A phenylalanine in a strand near the N-terminus stood out in this site on a polyphenol oxidase from Desulfovibrionales. Around it lay isoleucine and leucine side chains, several acidic residues and accessible stretches of backbone. The binder was a nanobody (VHH) of 119 residues. All structures and outcomes described here were computed, and none was measured in a laboratory.

Target sequence: MALNGIEFAFPGISHVRCFFQSRLGGESTGAFMSSNISLDVGDNPKHVVYNRIRLQKELGIQSWCELKQVHDDTLVFDPPETPAGEPAKLEADGSATDKISKALVIKTADCQPILLAHKSGKYIAALHVGWRGNRIAFPVSGVRNFCKQYGIKPVDVLAVRGPSLGPAEAQFVNFEHEWGVEWADWFSRKTNTMNLWQLTKHQLHLAGLPEEQIFGLDLCTKTLEDEFYSYRRDKVTGRQAAVIWIEQEL

Starting nanobody: QVKLQESGGGLVQPGESLTLSCAVSVRMFIAYPMGWYRQAPGKQREMVASITHDGSTNYLDSVKGRFTVSRDNTKNTVKLQMNSLKPEDTAIYYCNALELYLADNPQYWGQGTQVTVSS

The predicted pose of the binder on its target:
Amino acid sequence: MALNGIEFAFPGISHVRCFFQSRLGGESTGAFMSSNISLDVGDNPKHVVYNRIRLQKELGIQSWCELKQVHDDTLVFDPPETPAGEPAKLEADGSATDKISKALVIKTADCQPILLAHKSGKYIAALHVGWRGNRIAFPVSGVRNFCKQYGIKPVDVLAVRGPSLGPAEAQFVNFEHEWGVEWADWFSRKTNTMNLWQLTKHQLHLAGLPEEQIFGLDLCTKTLEDEFYSYRRDKVTGRQAAVIWIEQEL
Amino acid sequence: QVKLQESGGGLVQPGESLTLSCAVSVRMFIAYPMGWYRQAPGKQREMVASITHDGSTNYLDSVKGRFTVSRDNTKNTVKLQMNSLKPEDTAIYYCNALELYLADNPQYWGQGTQVTVSS
Repeated sequence: MALNGIEFAFPGISHVRCFFQSRLGGESTGAFMSSNISLDVGDNPKHVVYNRIRLQKELGIQSWCELKQVHDDTLVFDPPETPAGEPAKLEADGSATDKISKALVIKTADCQPILLAHKSGKYIAALHVGWRGNRIAFPVSGVRNFCKQYGIKPVDVLAVRGPSLGPAEAQFVNFEHEWGVEWADWFSRKTNTMNLWQLTKHQLHLAGLPEEQIFGLDLCTKTLEDEFYSYRRDKVTGRQAAVIWIEQEL
Repeated sequence: QVKLQESGGGLVQPGESLTLSCAVSVRMFIAYPMGWYRQAPGKQREMVASITHDGSTNYLDSVKGRFTVSRDNTKNTVKLQMNSLKPEDTAIYYCNALELYLADNPQYWGQGTQVTVSS
């Protein structure tokens, strides 16, 4: 049966699984309706635990590895699994692994979840990239550190950017302070918006990924309110998961 | 499985209008670009209109200004409003869904609905 989210498949590496959760199908109520998986946003912990376990079961995974995301450029390797009843404690905005069945999670409500895989299917990573992550070029440093750790080359890395704040909605009313003129190629003065999707694609290409290996789900979390949580839309809201793992072949 | 069901075909006179509808059974409808194709007897299937989740559309040149595609992302439906119908619009019309995010971009088709514009 279809899941309450979007599965993405990298060409030629079907045992690397990518899933982008929607807000649908959970037990959360009110501002968190209905499938929030974050314990850090004020939702009922019993609902969050239910939502986490239900999604893990639907994906066929036993657990997953979350991060305490702080909007910096730290990439960690083989992070610990996160018990369903606990918030993540390890501060980082990216993780990577070469372990089968070790699921990496990025939690979002507008920030870009970027899932990476080496074309061999043996190495994966997940990056949390908000606009501050773009400004410090985390898509570049994240790819480079991923590649350095495993002795692989960026030309052999594929990326997918998941649902996030789209170019029509990524408003920055203090562009000169928040970004500065060196970022003007990505900014529309007519609408006061940044094209974070194209900026991320540019940064991944600068890191060495060929453009044909950079994929995107061009789905705006703010616009698609029935499907996704968005902090820009709602100050109090849930988080959706972006999940990547290497599936054990049967 | 993605299932598509067309309706609204029929027999009409030249210059009349017809509305085709397609009901789509998926959970994440917004992930599927949708389209209408047609196939006249002895001819190849051709794309008539397409629409993405955000409402961006494309049309076959011969139907521009006469046909309008729309989608309702709440009801999982796609519609094709066909105005000023001509005999050359006679064809079987098929609803199509593209699964954009899988690597081979699979396409799913309805069974088709007949549109006949008589003289």

Residues are numbered sequentially along each chain, without an antibody numbering scheme. In the starting model, the nanobody's CDR1 met the target's N-terminal segment through R27, M28 and A31. Its I30, together with H53 of CDR2, rested on the target's L219 and L224. From CDR3, Y101 reached the phenylalanine, F8. Every mutation was made in the nanobody, and each mutant was compared with the best design so far.

## I30R+Y101T

The double mutant I30R+Y101T was predicted to be severely harmful. I30 had packed against the target's L219, L224 and E227. Y101 had lain against I6, F8 and L217, with its backbone hydrogen-bonded to that of A9. The mutant could not be placed reliably on the target. Both mutations replaced a hydrophobic contact with a more polar side chain, but this pair could not show which was responsible.

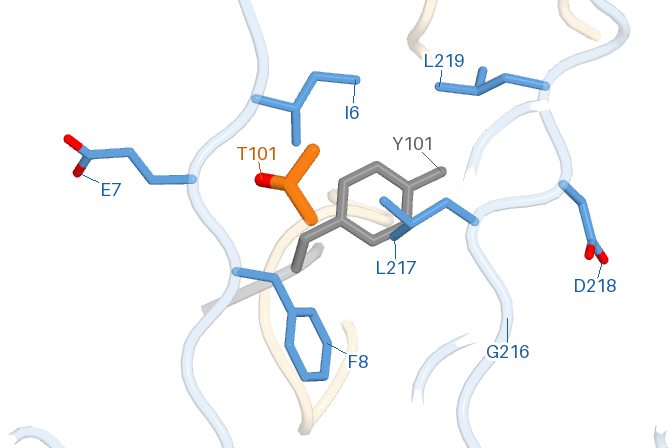
Y101T near target residues I6, F8 and L217, with the old side chain in gray, the new one in orange and the target in blue. Here and below, any dashes link polar atoms that lie close in one sampled model; the text follows the consensus of the predictions, so the two can differ.

## Y101F

Y101F was predicted to impair binding. The phenylalanine still touched the target's I6 and L217, but the contact with F8 and the hydrogen bond to A9 disappeared. That bond had joined backbone atoms, so removing the hydroxyl could only have broken it indirectly, perhaps by letting the ring and loop shift.

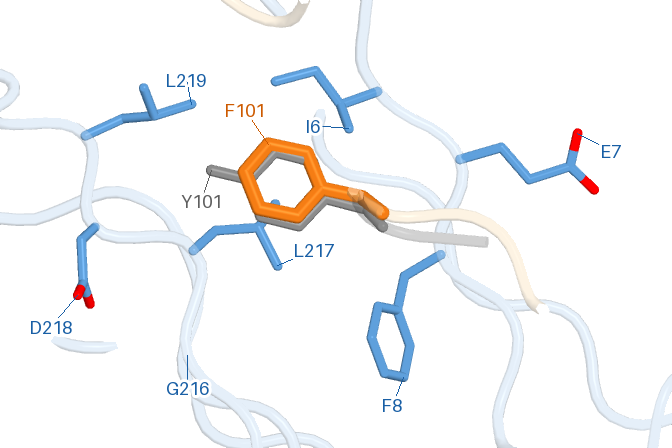
Y101F beside the target's I6, F8 and L217.

## H53F+Y101K

With H53F+Y101K, predicted binding was sharply reduced. No dependable model of the complex emerged, leaving no new contacts to set against those of H53 on the target's L219 and L224, or of Y101 around F8. Phenylalanine might suit a pair of leucines, but its effect could not be separated from that of the lysine.

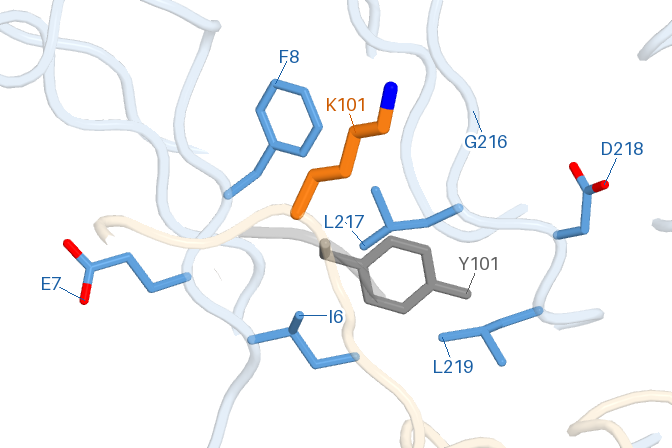
Y101K, overlaid on the earlier design's pose, near target residues I6, F8 and L217.

## I30R

I30R alone was computed to be highly unfavorable. The isoleucine's fit against the target's L219, L224 and E227 gave way to an uncertain binding arrangement. Although the nearby acidic residues might seem to invite arginine, the position apparently needed a compact hydrophobic group against the leucines.

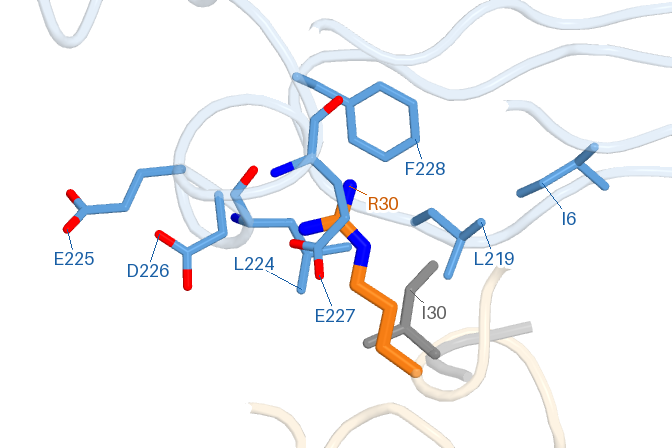
I30R, overlaid on the earlier design's pose, among the target's L219, L224, D226 and E227.

## Y101K

On its own, Y101K was predicted to be very damaging. Again the complex could not be modelled with confidence. A flexible, charged lysine was probably a poor substitute for a flat ring against the target's I6, F8 and L217. This mutation sufficed to explain the result for H53F+Y101K, leaving the effect of H53F unknown.

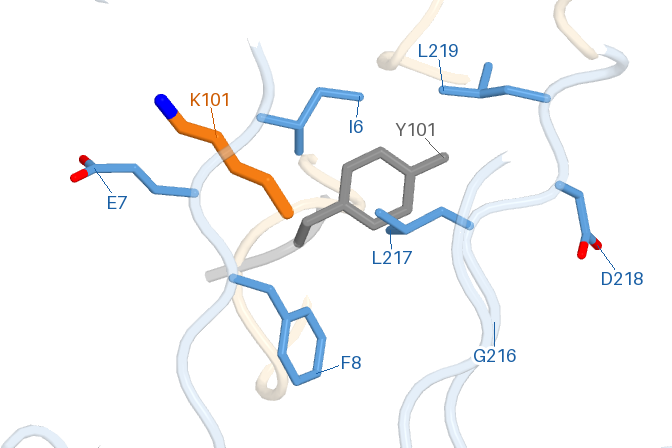
Y101K near the target's I6, F8 and L217.

## Y101L

Predicted binding fell steeply with Y101L. Leucine preserved hydrophobic character, yet the nanobody found no convincing position on the target. The surface formed by I6, F8 and L217 seemed to need the shape and reach of an aromatic ring as well.

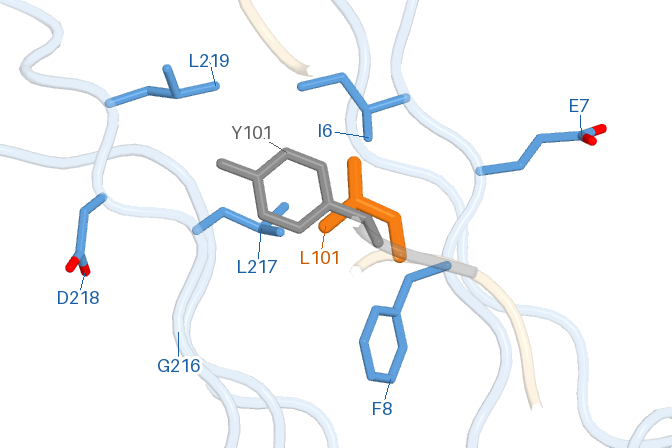
Y101L with target residues I6, F8 and L217.

## E99R

E99R, in CDR3, was predicted to improve binding. The glutamate had made no lasting contact, whereas arginine donated a hydrogen bond to the backbone of the target's E7. The nanobody's I30 also gained packing against F228. Arginine's length and donor groups probably suited the strand, and removing a negative charge near E7 may have helped, although no salt bridge was seen. This mutant became the best design so far.

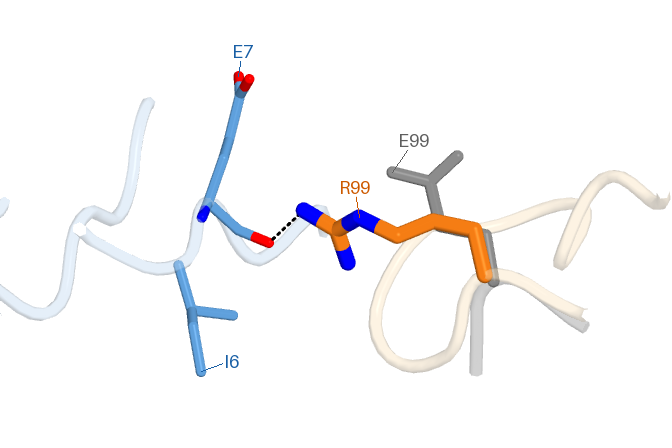
E99R next to the target's I6 and E7.

## A103P

The CDR3 mutation A103P was computed to be favorable. Alanine had only grazed the target's A9 and P11, while proline settled against both. Its ring supplied more nonpolar surface and, by restricting the backbone, may have steadied the loop. It was carried forward with E99R.

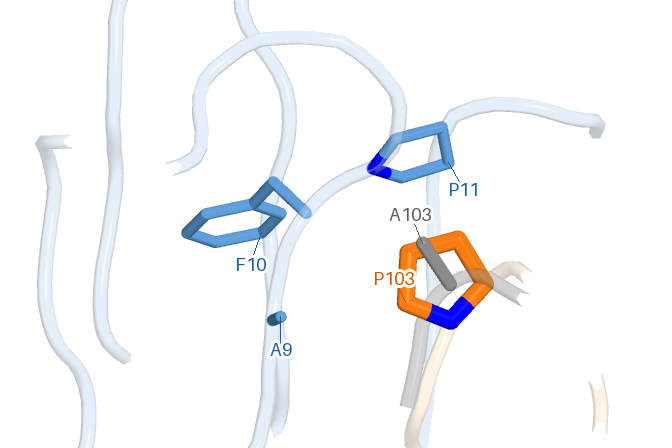
A103P facing target residues A9, F10 and P11.

## M28I

In CDR1, M28I was predicted to be harmful. Methionine had stretched across the target's G5, I6, S22 and E227. Isoleucine kept G5 and I6 and added N4, but lost S22 and E227. The shorter, branched side chain apparently could not span the same distance, and M28 was retained.

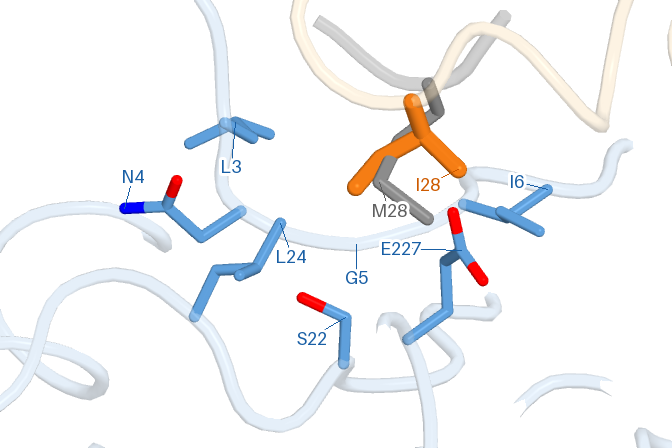
M28I among the target's N4, G5, I6, S22 and E227.

## P33L+N105K

Together, P33L+N105K were predicted to be advantageous. Neither position 33 in CDR1 nor position 105 in CDR3 touched the target consistently, before or after, so the contacts did not explain the gain. Loop conformation or overall charge might have contributed, but neither mutation could be credited individually. Both joined the best design so far.

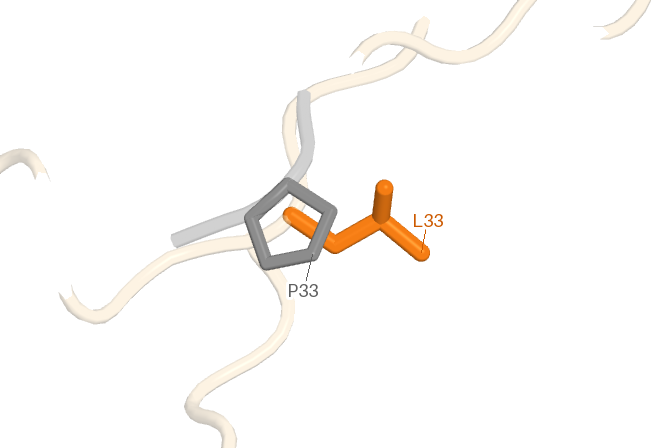
P33L, with no target residue close enough to be drawn.

## R99N

Predicted binding was reduced by R99N. The hydrogen bond to the backbone of the target's E7 vanished, and asparagine made no stable contact in its place. The nanobody's L102 picked up packing on E7, while P103 slipped off P11. Asparagine can donate hydrogen bonds, but it is uncharged and was probably too short here. R99 stayed.

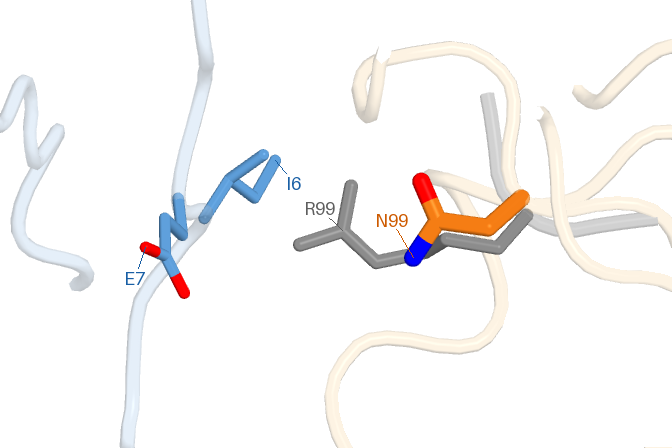
R99N near target residues I6 and E7.

## Y101V

Y101V was predicted to impair binding greatly. In the best design so far, the tyrosine packed on the target's L217 and kept its backbone hydrogen bond to A9. With valine, no trustworthy complex was obtained, consistent with a small branched side chain being unable to replace the ring.

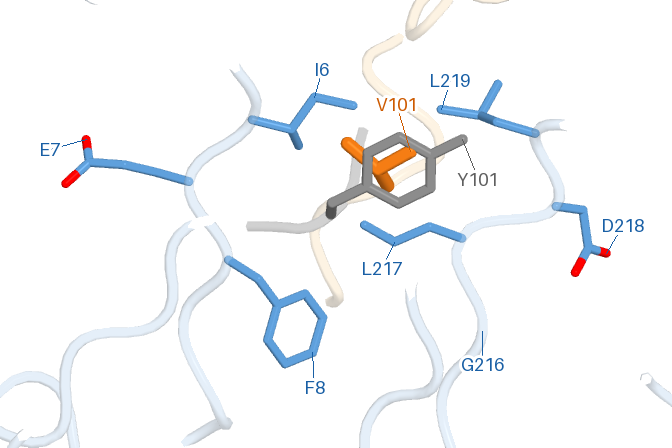
Y101V beside the target's I6, F8 and L217.

## L102Y

L102Y, in CDR3, was computed to be strongly unfavorable. Leucine had by now come to rest on the target's F8. Tyrosine lay against E7 and A9 instead, and the neighboring Y101 lost its backbone hydrogen bond to A9. The larger side chain probably pushed the loop out of alignment with the target.

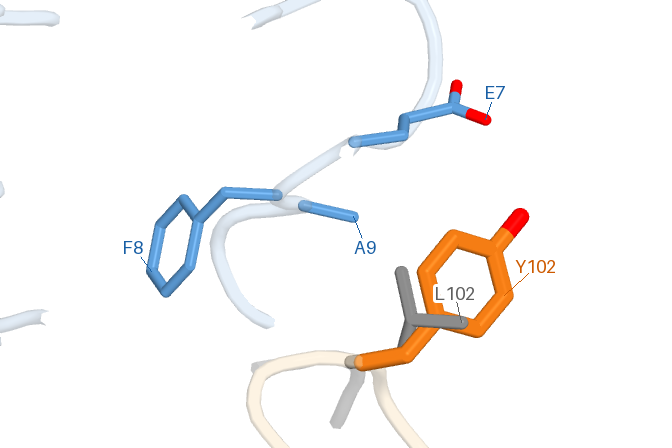
L102Y alongside target residues E7, F8 and A9.

## P103I

For P103I, the prediction was severely damaged binding. Isoleucine kept the contact with the target's P11 but lost A9. That change seemed small for so large an effect, suggesting that proline's compact shape and backbone constraint mattered beyond simple hydrophobic packing. Proline was kept.

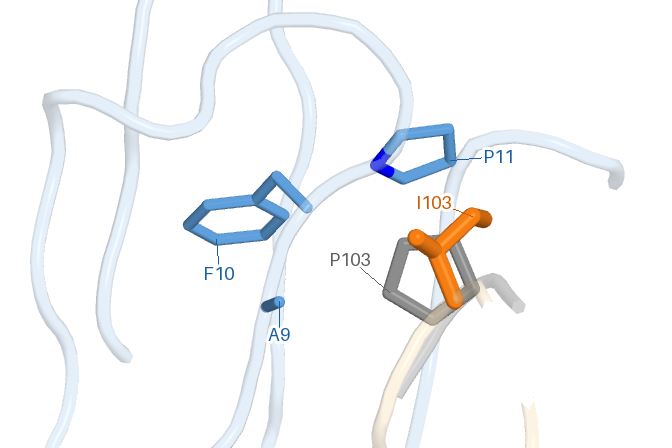
P103I facing the target's A9, F10 and P11.

## The resulting design

The best design overall carried P33L+E99R+A103P+N105K. Its interface was modelled with confidence, and its predicted binding was greatly improved over that of the starting nanobody.

Final sequence: QVKLQESGGGLVQPGESLTLSCAVSVRMFIAYLMGWYRQAPGKQREMVASITHDGSTNYLDSVKGRFTVSRDNTKNTVKLQMNSLKPEDTAIYYCNALRLYLPDKPQYWGQGTQVTVSS

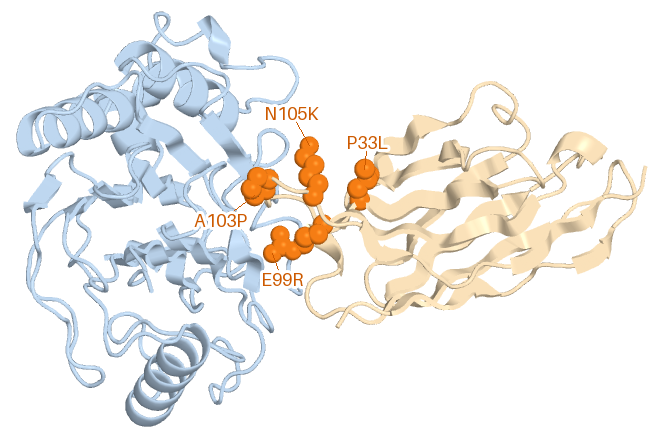
The whole final complex, with the target in pale blue, the nanobody in pale orange and side chains that differ from the start as orange spheres.

## What the target asked of a binder

The predictions favored a CDR3 fitted closely along the target's E7 to P11. This meant a long hydrogen-bond donor, arginine, at 99 for the backbone of E7; tyrosine at 101, packing on L217 and pairing its backbone with A9; leucine at 102 on F8; and proline at 103 against A9 and P11.

In CDR1, they favored a long, unbranched methionine at 28, reaching from the target's G5 and I6 to S22 and E227, and a hydrophobic isoleucine at 30 against L219, L224, E227 and F228. The nanobody's R27, A31 and H53 completed the interface, though none was varied alone. L33 and K105 were favored as a pair, for reasons that remained unclear.

The changes to avoid, on these predictions, were arginine at 30, branched replacements at 28 or 103, a short or acidic residue at 99 and a bulky ring at 102. Every replacement tried for Y101 was computed to be unfavorable, even phenylalanine.